The target is a DUF6957 domain-containing protein from Gammaproteobacteria.

Target sequence: MPGSPMPDEEALSYARKKFPFGNFCLVRDWLWLDIETTDAQRQALEKTQRQPALIYAHQVVFDSERRWDVGDFVRTSLLHQFSEGFHFRTLNSVYLLLGPGTRKPASADTISCLI

Starting binder sequence: MPIYIDIDQGVSKNKKLHVFLYVYDNDGDELLRVRLIDGTVFEVLRTEDIDDDIDEDLREIKRRFEEAKDEEEFDEVLDLIKKAPSFLFDLYQF

Computed backbone of the complex, before any changes:
């Protein structure tokens, strides 16, 4: 999957303008995981406006809330809305996906074993 | 009063596991944010004044998070708020 081609400085300027109240995180080397769920599990997530997908990113570039330091690995909350080709919005943040990434399915067991 | 939770996590460069737990009301307002480091409650952040319009059970949950000192006490508080899909907790390490 393509992410945004913006270099880090441009992406940070973009993010500060687009999300002036914060709650954004720039990431690189990201993996979009489609979580294998039963229909009942998926429906339960949808009742709280979530979809069974998360981002696992190997490189935090910048987090506006300073939850993560530069270079940290992050496993995001579940997807609320994906837009603009690189806005991975959760209920708590927008993860801005910089550069190319991979999308693949995973079981909850596989995800729980990742670091 | 209906509430829901959200979770994300990260691994710092010194190999510590940070977990953030977010508690929201039905209007999407963040009531509580809890940071754990390697299974121990490190910080309880309050992002809203929840005293005016919040169920007494939610105030008790917040207080218990503030007093939790180890993984067992944290798990007990989580059991009180398991109104979210239970498999959500299987996706994250605490």
């Amino acid at each position: 999957m393509p992410g945004s081609p913006m270099p880090d400085e441009e992406a940070l300027s973009y993010a500060r303008k687009k999300f002036p109240f914060g709650n954004f995180c720039l990431v690189r080397d990201w993996l979009w995981l489609d979580i294998e769920t039963t229909d009942a599990q998926r429906q339960a997530l949808e009742k709280t406006q979530r979809q069974p997908a998360l981002i696992y990113a190997h490189q935090v570039v910048f987090d506006s809330e300073r939850r993560w330091d530069v270079g940290d690995f992050v496993r995001t909350s579940l997807l609320h809305q994906f837009s603009e080709g690189f806005h991975f919005r959760t209920l708590n943040s927008v993860y801005l996906l910089l550069g190319p990434g991979t999308r693949k399915p995973a079981s909850a067991d596989t995800i729980s074993c990742l670091i | 009063m209906p509430i829901y939770i959200d979770i994300d996590q990260g691994v710092s460069k010194n190999k510590k596991l940070h977990v953030f737990l977010y508690v929201y009301d039905n209007d999407g307002d963040e009531l509580l944010r809890v940071r754990l480091i390697d299974g121990t409650v490190f910080e309880v952040l309050r992002t809203e004044d929840i005293d005016d319009d919040i169920d007494e059970d939610l105030r008790e949950i917040k207080r218990r998070f503030e007093e939790a000192k180890d993984e067992e006490e944290f798990d007990e508080v989580l059991d009180l708020i398991k109104k979210a899909p239970s498999f959500l907790f299987d996706l994250y390490q605490f």

All structures and binding outcomes described here are computed predictions, not measurements.

## Mutant 1

The starting binder, which is the initial template, receives p.Asp6Glu and p.Tyr92Gln. Asp6, in its first strand, forms a salt bridge with target Arg50 and hydrogen bonds with target Ser77 and Asn92. Tyr92, in a loop, rests against target Arg75 and Thr76 and hydrogen-bonds to the latter's backbone.

The predicted interaction is much weaker than the template's. Glu6 keeps the salt bridge but shifts its hydrogen bonding to the target Leu78 backbone, and Gln92 makes no lasting contact. The longer acid may displace the strand, and glutamine lacks tyrosine's broad packing surface.

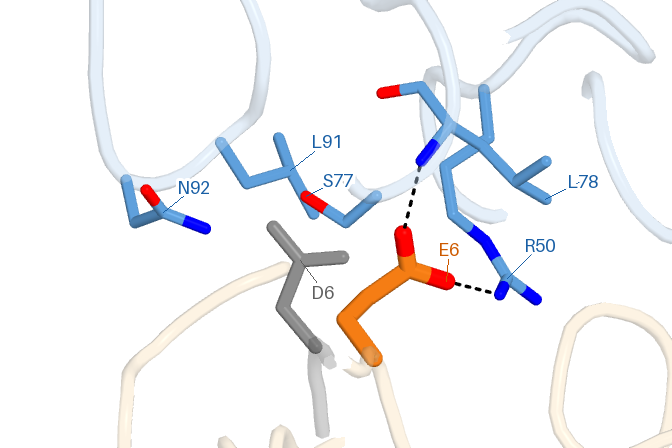
The p.Asp6Glu site near target Arg50, Ser77, Leu78 and Asn92, with the old side chain gray, the new one orange and target residues blue. These views use one predicted model apiece and draw its polar contacts as dashes; the discussion ignores those that don't recur across predictions.

## Mutant 2

The mutations are p.Ile7Val and p.Ile61Leu. Ile7, in the first strand, hydrogen-bonds through its backbone to target Ser77, while Ile61, in the first helix, lies off the interface.

This mutant should bind far less tightly than the template. Val7 pairs backbone to backbone with target Ser77, and Leu61 stays clear of the target. Binder Pro85 and Phe87 lose some packing, but the contacts do not explain so large a drop.

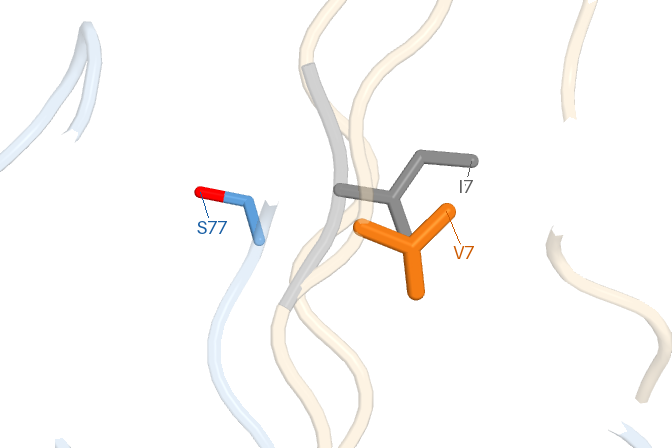
The p.Ile7Val site beside target Ser77.

## Mutant 3

Here p.Arg33Leu accompanies p.Leu88Phe. Arg33, in the third strand, grazes target Asn23, Glu65 and Arg67, and Leu88, in the third helix, leans on target Leu78.

Association is predicted to be disfavored relative to the template. Leu33 makes no stable contact, and Phe88 reaches only target Leu78. The ring's added bulk or the lost charge may be responsible.

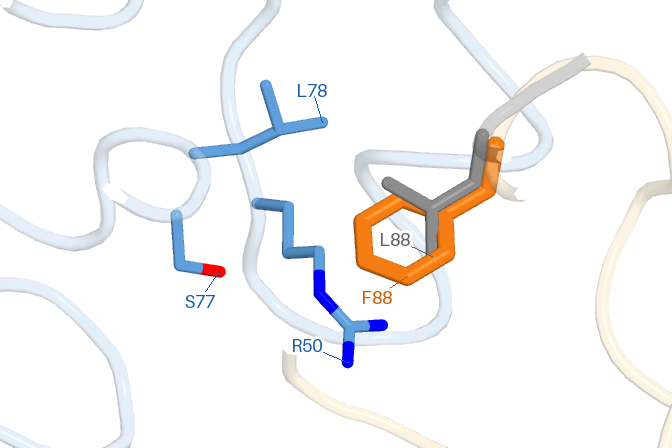
The p.Leu88Phe site with target Arg50, Ser77 and Leu78.

## Mutant 4

Three loop positions change: p.Lys13Glu, p.Pro85Ala and p.Gln93Ala. Lys13 hydrogen-bonds through its backbone to target Asp72, Pro85 sits against target Ala44 and Leu45, and Gln93 hydrogen-bonds to the backbone of target Ser112 and Leu114.

With the template as baseline, predicted affinity falls sharply. Glu13 only brushes target Asp72, Ala85 disengages, and Ala93 merely packs against target Ser112. Like charges may repel at position 13, and the alanines offer less surface and no side-chain hydrogen bonds.

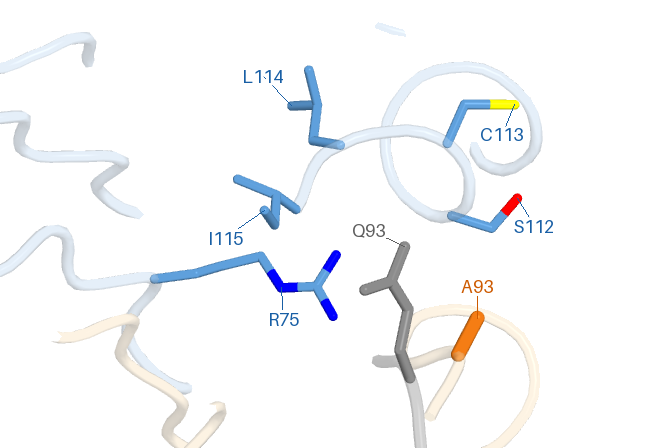
The p.Gln93Ala site with target Arg75, Ser112, Leu114 and Ile115.

## Mutant 5

This mutant combines p.Leu31Arg and p.Phe87Trp. Leu31, in the third strand, has no stable target contact. Phe87, in the third helix, lies against target Ile35, Thr37, Gln41 and Leu45.

The modelled interaction is stronger than the template's, and this mutant becomes the template. Trp87 retains those contacts except Ile35, and Arg31 makes none. The larger indole may cover this partly polar patch better, although arginine could also help by replacing a hydrophobic side chain.

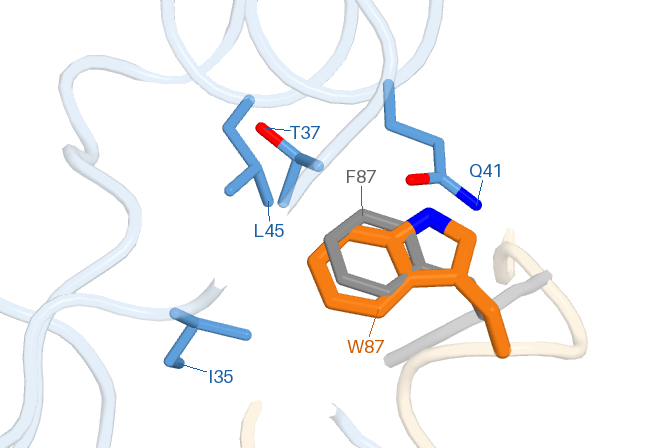
The p.Phe87Trp site with target Ile35, Thr37, Gln41 and Leu45.

## Mutant 6

The template receives p.Tyr4Ile and p.His18Lys. Tyr4, in the first strand, rests on target Thr48, and His18, in the second, skims target Trp68.

This mutant should bind less tightly than the template. Ile4 still meets target Thr48. Lys18 packs against target Trp68, hydrogen-bonds to the Arg67 backbone and forms salt bridges with Asp69 and Asp72. These additions do not explain the decline, though exposed salt bridges often contribute little.

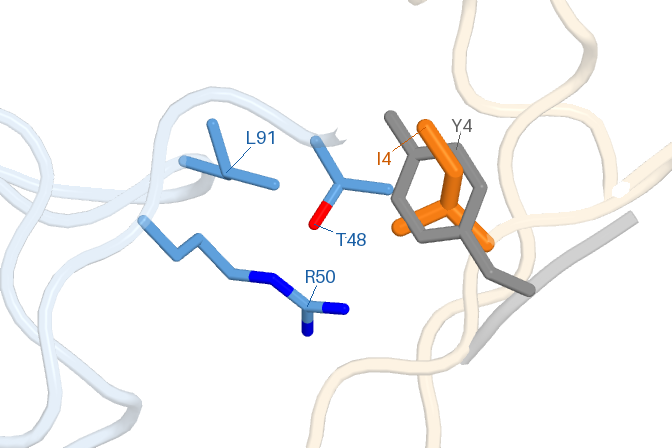
The p.Tyr4Ile site with target Thr48, Arg50 and Leu91.

## Mutant 7

Here p.His18Lys is paired with p.Asp90Pro. His18 grazes target Trp68, and Asp90, in the third helix, lightly touches target Ala108 and Ser112.

Predicted association is strongly disfavored relative to the template. Lys18 again bridges to target Asp69 and Asp72, while Pro90 contacts target Arg50. Binder Leu91 loses its backbone hydrogen bond to target Arg75, suggesting that proline distorts the helix.

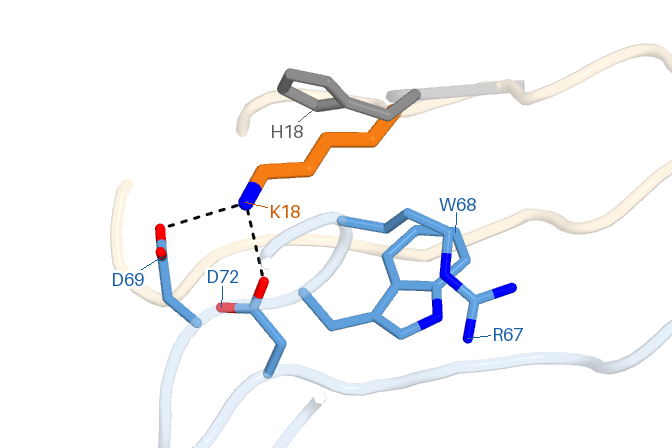
The p.His18Lys site with target Arg67, Trp68, Asp69 and Asp72.

## Mutant 8

The mutations are p.Gln9Ile, p.Leu91Phe and p.Gln93His. Gln9, in the first strand, pairs with the backbone of target Arg75 and packs against that residue. Binder Leu91, in the third helix, nestles among target Ile35, Ala108 and Ile111 and hydrogen-bonds through its backbone to Arg75. Gln93 bonds to the target Leu114 backbone.

Against the template, computed affinity drops steeply. Ile9 keeps the pairing but packs on target Ile115, Phe91 loses target Ile111, and His93 only grazes target Ser112. Binder Tyr92 also lets go of target Thr76, so the binder's tail probably seats poorly.

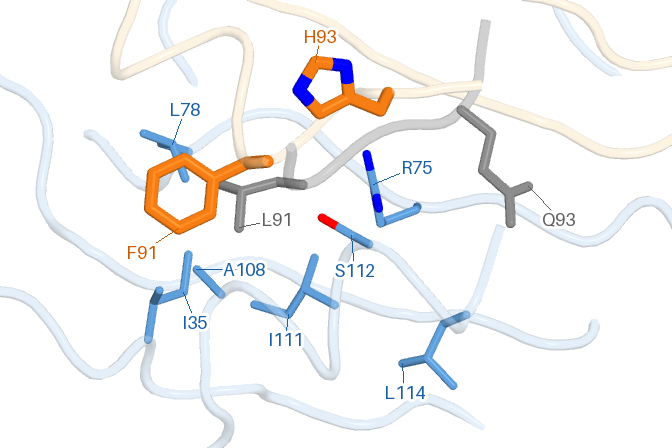
The p.Leu91Phe and p.Gln93His sites with target Ile35, Arg75, Ala108, Ile111, Ser112 and Leu114.

## Mutant 9

This mutant carries p.His18Lys and p.Leu91Phe. His18 brushes target Trp68, and binder Leu91 occupies the hydrophobic patch of target Ile35, Ala108 and Ile111.

The predicted interaction is much weaker than the template's. Lys18 forms its two salt bridges and Phe91 keeps leucine's contacts, but binder Gln93 loses its bond to target Leu114. The rigid ring may shift the tail.

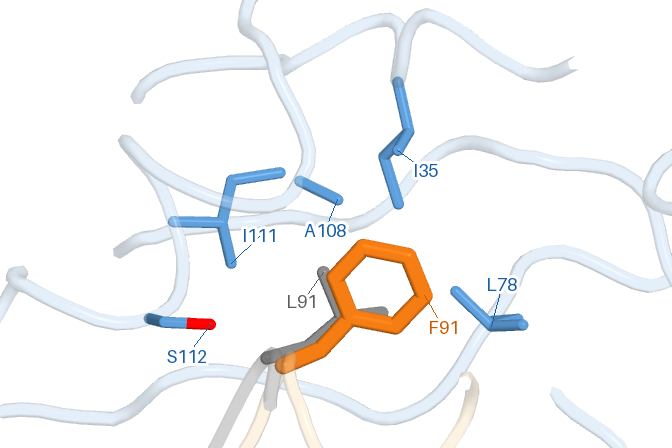
The p.Leu91Phe site with target Ile35, Leu78, Ala108, Ile111 and Ser112.

## Mutant 10

The template receives p.Gln9Ile and p.Leu88Pro. Gln9 runs alongside target Arg75, and Leu88 leans on target Leu78.

This mutant should bind far less tightly than the template. Ile9 keeps its contacts and adds target Ile115, while Pro88 meets target Leu45 instead. Binder Trp87 loses target Thr37 and Gln41, plausibly because proline, lacking a backbone amide hydrogen, disturbs their helix.

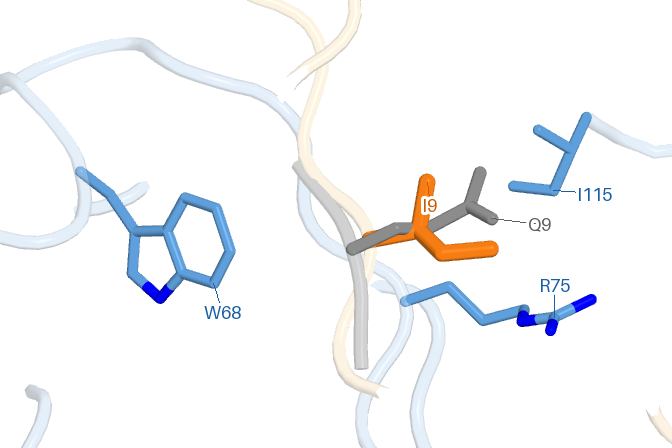
The p.Gln9Ile site with target Trp68, Arg75 and Ile115.

## Mutant 11

The mutations are p.Phe20Val, p.Lys82Glu and p.Leu91Phe. Phe20, in the second strand, covers target Arg67 and Trp68. Lys82 lies in a loop off the interface, and binder Leu91 contacts target Ile35, Ala108 and Ile111.

Association is predicted to be disfavored relative to the template. Val20 reaches only target Trp68, Glu82 stays clear, and Phe91 preserves leucine's contacts. Losing the ring beside target Arg67 may contribute.

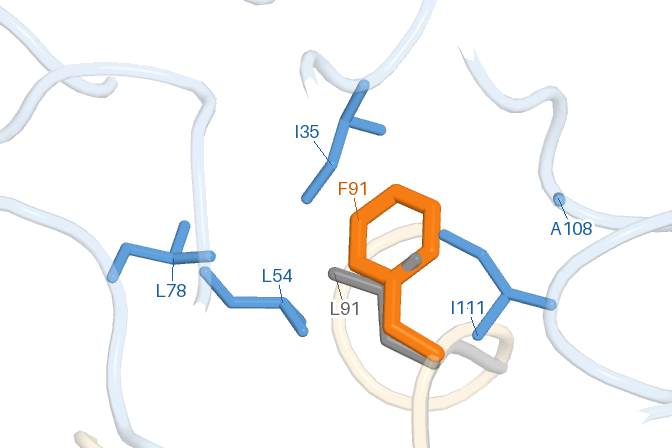
The p.Leu91Phe site with target Ile35, Leu54, Leu78, Ala108 and Ile111.

## Mutant 12

Here p.Leu91Phe joins p.Tyr92Ile. Binder Leu91 sits on target Ile35, Ala108 and Ile111, and Tyr92 lies against target Arg75 and Thr76, bonding to the latter's backbone.

With the template as baseline, predicted affinity falls sharply. Phe91 keeps its predecessor's contacts, but Ile92 scarcely reaches target Arg75, and binder Gln93 releases target Leu114. As in mutant 1, the site appears to need tyrosine's ring and hydroxyl.

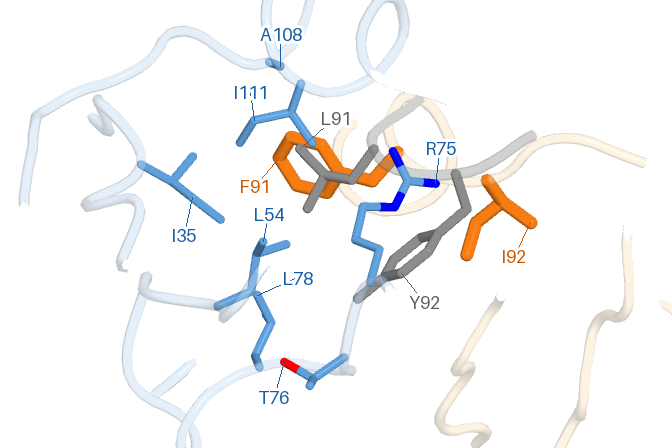
The p.Leu91Phe and p.Tyr92Ile sites with target Ile35, Arg75, Thr76, Ala108 and Ile111.

## Mutant 13

This mutant combines p.His18Lys and p.Arg33Tyr. His18 skims target Trp68, and Arg33 has no stable target contact in the current template.

The modelled interaction is much weaker than the template's. The binder cannot be placed reliably on the target, so no new contacts can be assigned, and the old ones do not explain the loss.

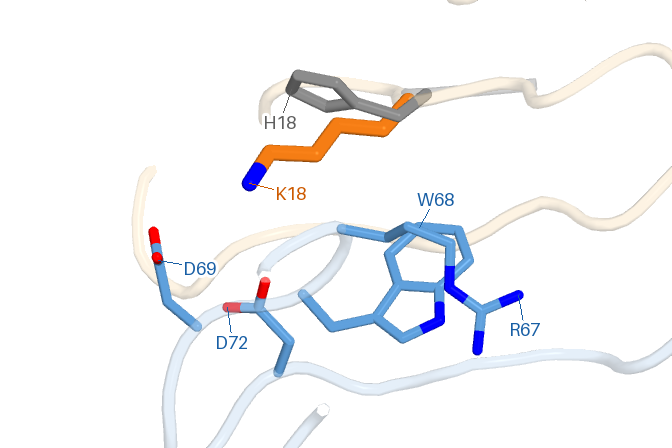
The p.His18Lys site with target Arg67, Trp68, Asp69 and Asp72.

## Mutant 14

The mutations are p.Ile7Ser, p.Asp8Gln and p.Tyr22Thr. Ile7 pairs with target Ser77. Its neighbor Asp8 forms a salt bridge with target Arg67, hydrogen-bonds to Ser77 and contacts Trp68 and Thr76. Tyr22, in the second strand, hydrogen-bonds to target Arg67 and rests on Asn92.

This mutant should bind far less tightly than the template, and its binding mode is uncertain. Altering two partners of target Arg67 is a likely cause, and serine may also destabilize the strand.

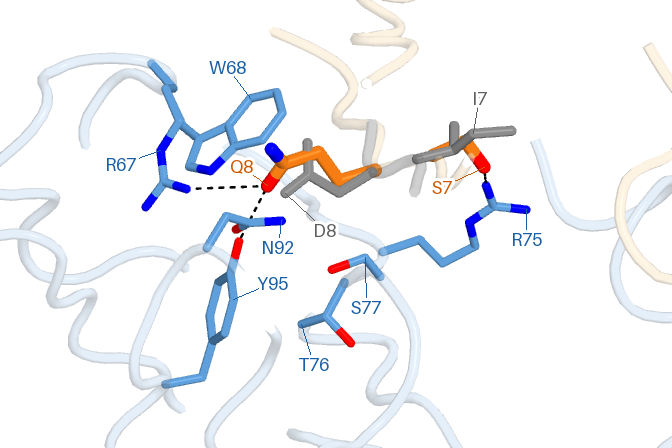
The p.Asp8Gln and p.Ile7Ser sites with target Arg67, Trp68, Thr76 and Ser77.

## Mutant 15

The template receives p.Asp6Ser, p.Lys13Arg and p.Arg33His. Asp6 forms a salt bridge with target Arg50, Lys13 brushes target Val70, Gly71 and Asp72, and Arg33 makes no lasting contact.

Predicted association is strongly disfavored relative to the template. Ser6 hydrogen-bonds to target Ser77 and Asn92, Arg13 bonds to target Val70 and Asp72, and His33 stays clear. These neutral hydrogen bonds may not compensate for the lost salt bridge.

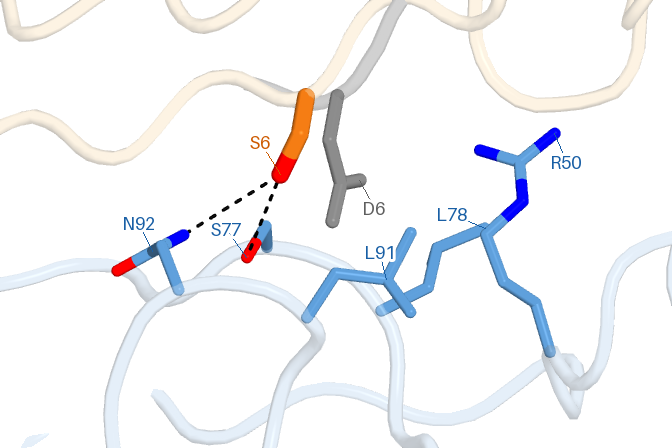
The p.Asp6Ser site with target Arg50, Ser77 and Asn92.

## Mutant 16

Here the mutations are p.Ile7Leu, p.Phe20Leu and p.Tyr24Asp. Ile7 pairs with target Ser77, Phe20 covers target Arg67 and Trp68, and Tyr24, in the second strand, rests on target Leu91.

Against the template, computed affinity drops steeply, and no dependable bound arrangement emerges. Two aromatic surfaces disappear, and leucine suits a strand less well than isoleucine does. Any of these changes could matter.

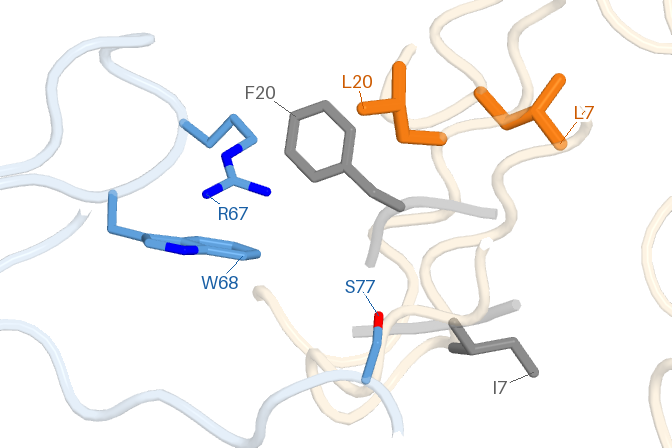
The p.Ile7Leu and p.Phe20Leu sites, overlaid on the template's pose, with target Arg67, Trp68 and Ser77.

## Mutant 17

This mutant carries p.Ile7Val, p.Tyr24Arg and p.Phe89Ile. Ile7 pairs with target Ser77, Tyr24 rests on target Leu91, and Phe89, in the third helix, has no stable target contact.

The predicted interaction is stronger than the template's, and all three mutations are retained. Val7 preserves the pairing, and Ile89 stays off the interface. Arg24 still packs on target Leu91 and adds hydrogen bonds to its backbone and to target Asn92. Binder Asp6 regains target Asn92, and binder Arg33 forms a salt bridge with target Glu65. This polar network plausibly explains the gain, though no mutation is isolated.

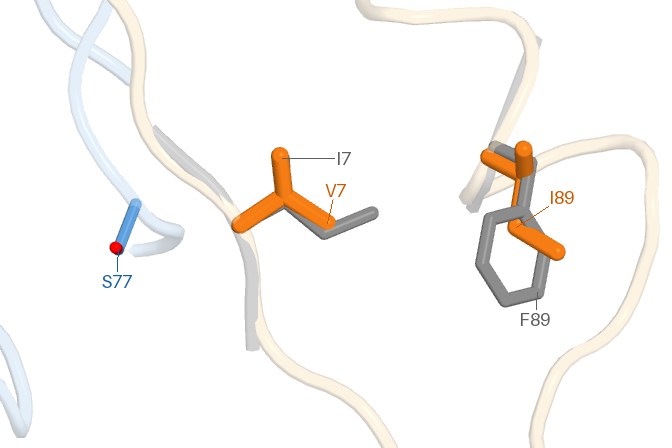
The p.Ile7Val and p.Phe89Ile sites with target Ser77.

## What the predictions favor

Mutant 17 is the best design overall, with a confidently modelled interface. It differs from the start by p.Ile7Val, p.Tyr24Arg, p.Leu31Arg, p.Phe87Trp and p.Phe89Ile.

Final binder sequence: MPIYIDVDQGVSKNKKLHVFLYVRDNDGDERLRVRLIDGTVFEVLRTEDIDDDIDEDLREIKRRFEEAKDEEEFDEVLDLIKKAPSWLIDLYQF

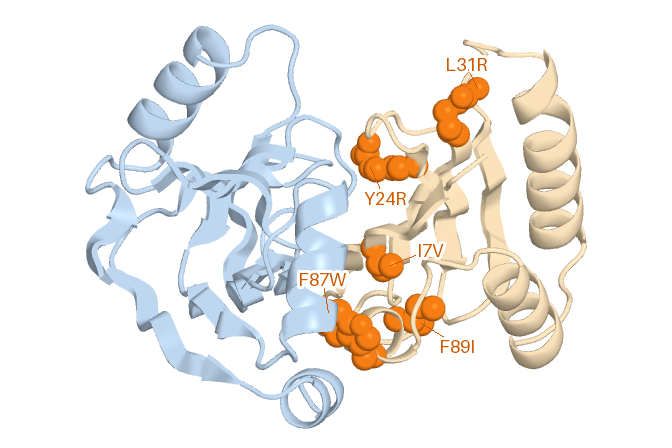
The final complex, with the target pale blue, the binder pale orange and side chains that differ from the start as orange spheres.

Every mutant changes several positions, so individual preferences are inferences. The predictions favor a binder strand whose positions 7, 9 and 11 pair with target Ser77, Arg75 and Phe73, with a beta-branched residue at 7. Short acids at binder positions 6 and 8 meet target Arg50 and Arg67. Binder Phe20 and Tyr22 supply aromatic side chains around target Arg67, while arginines at 24 and 33 reach the target Leu91 backbone and Glu65, respectively.

Near the binder's C-terminus, the models favor tryptophan at 87 against target Thr37, Gln41 and Leu45, and leucine at 91 among target Ile35, Ala108 and Ile111. Binder Tyr92 and Gln93 supply hydrogen bonds to the backbone of target Thr76 and Leu114.

The predictions argue against proline in the third helix, replacing Asp6 or Asp8, and removing the rings at 20, 22 or 92. Phenylalanine at 91 and lysine at 18 appear only in mutants predicted to bind more weakly, despite the lysine's added salt bridges.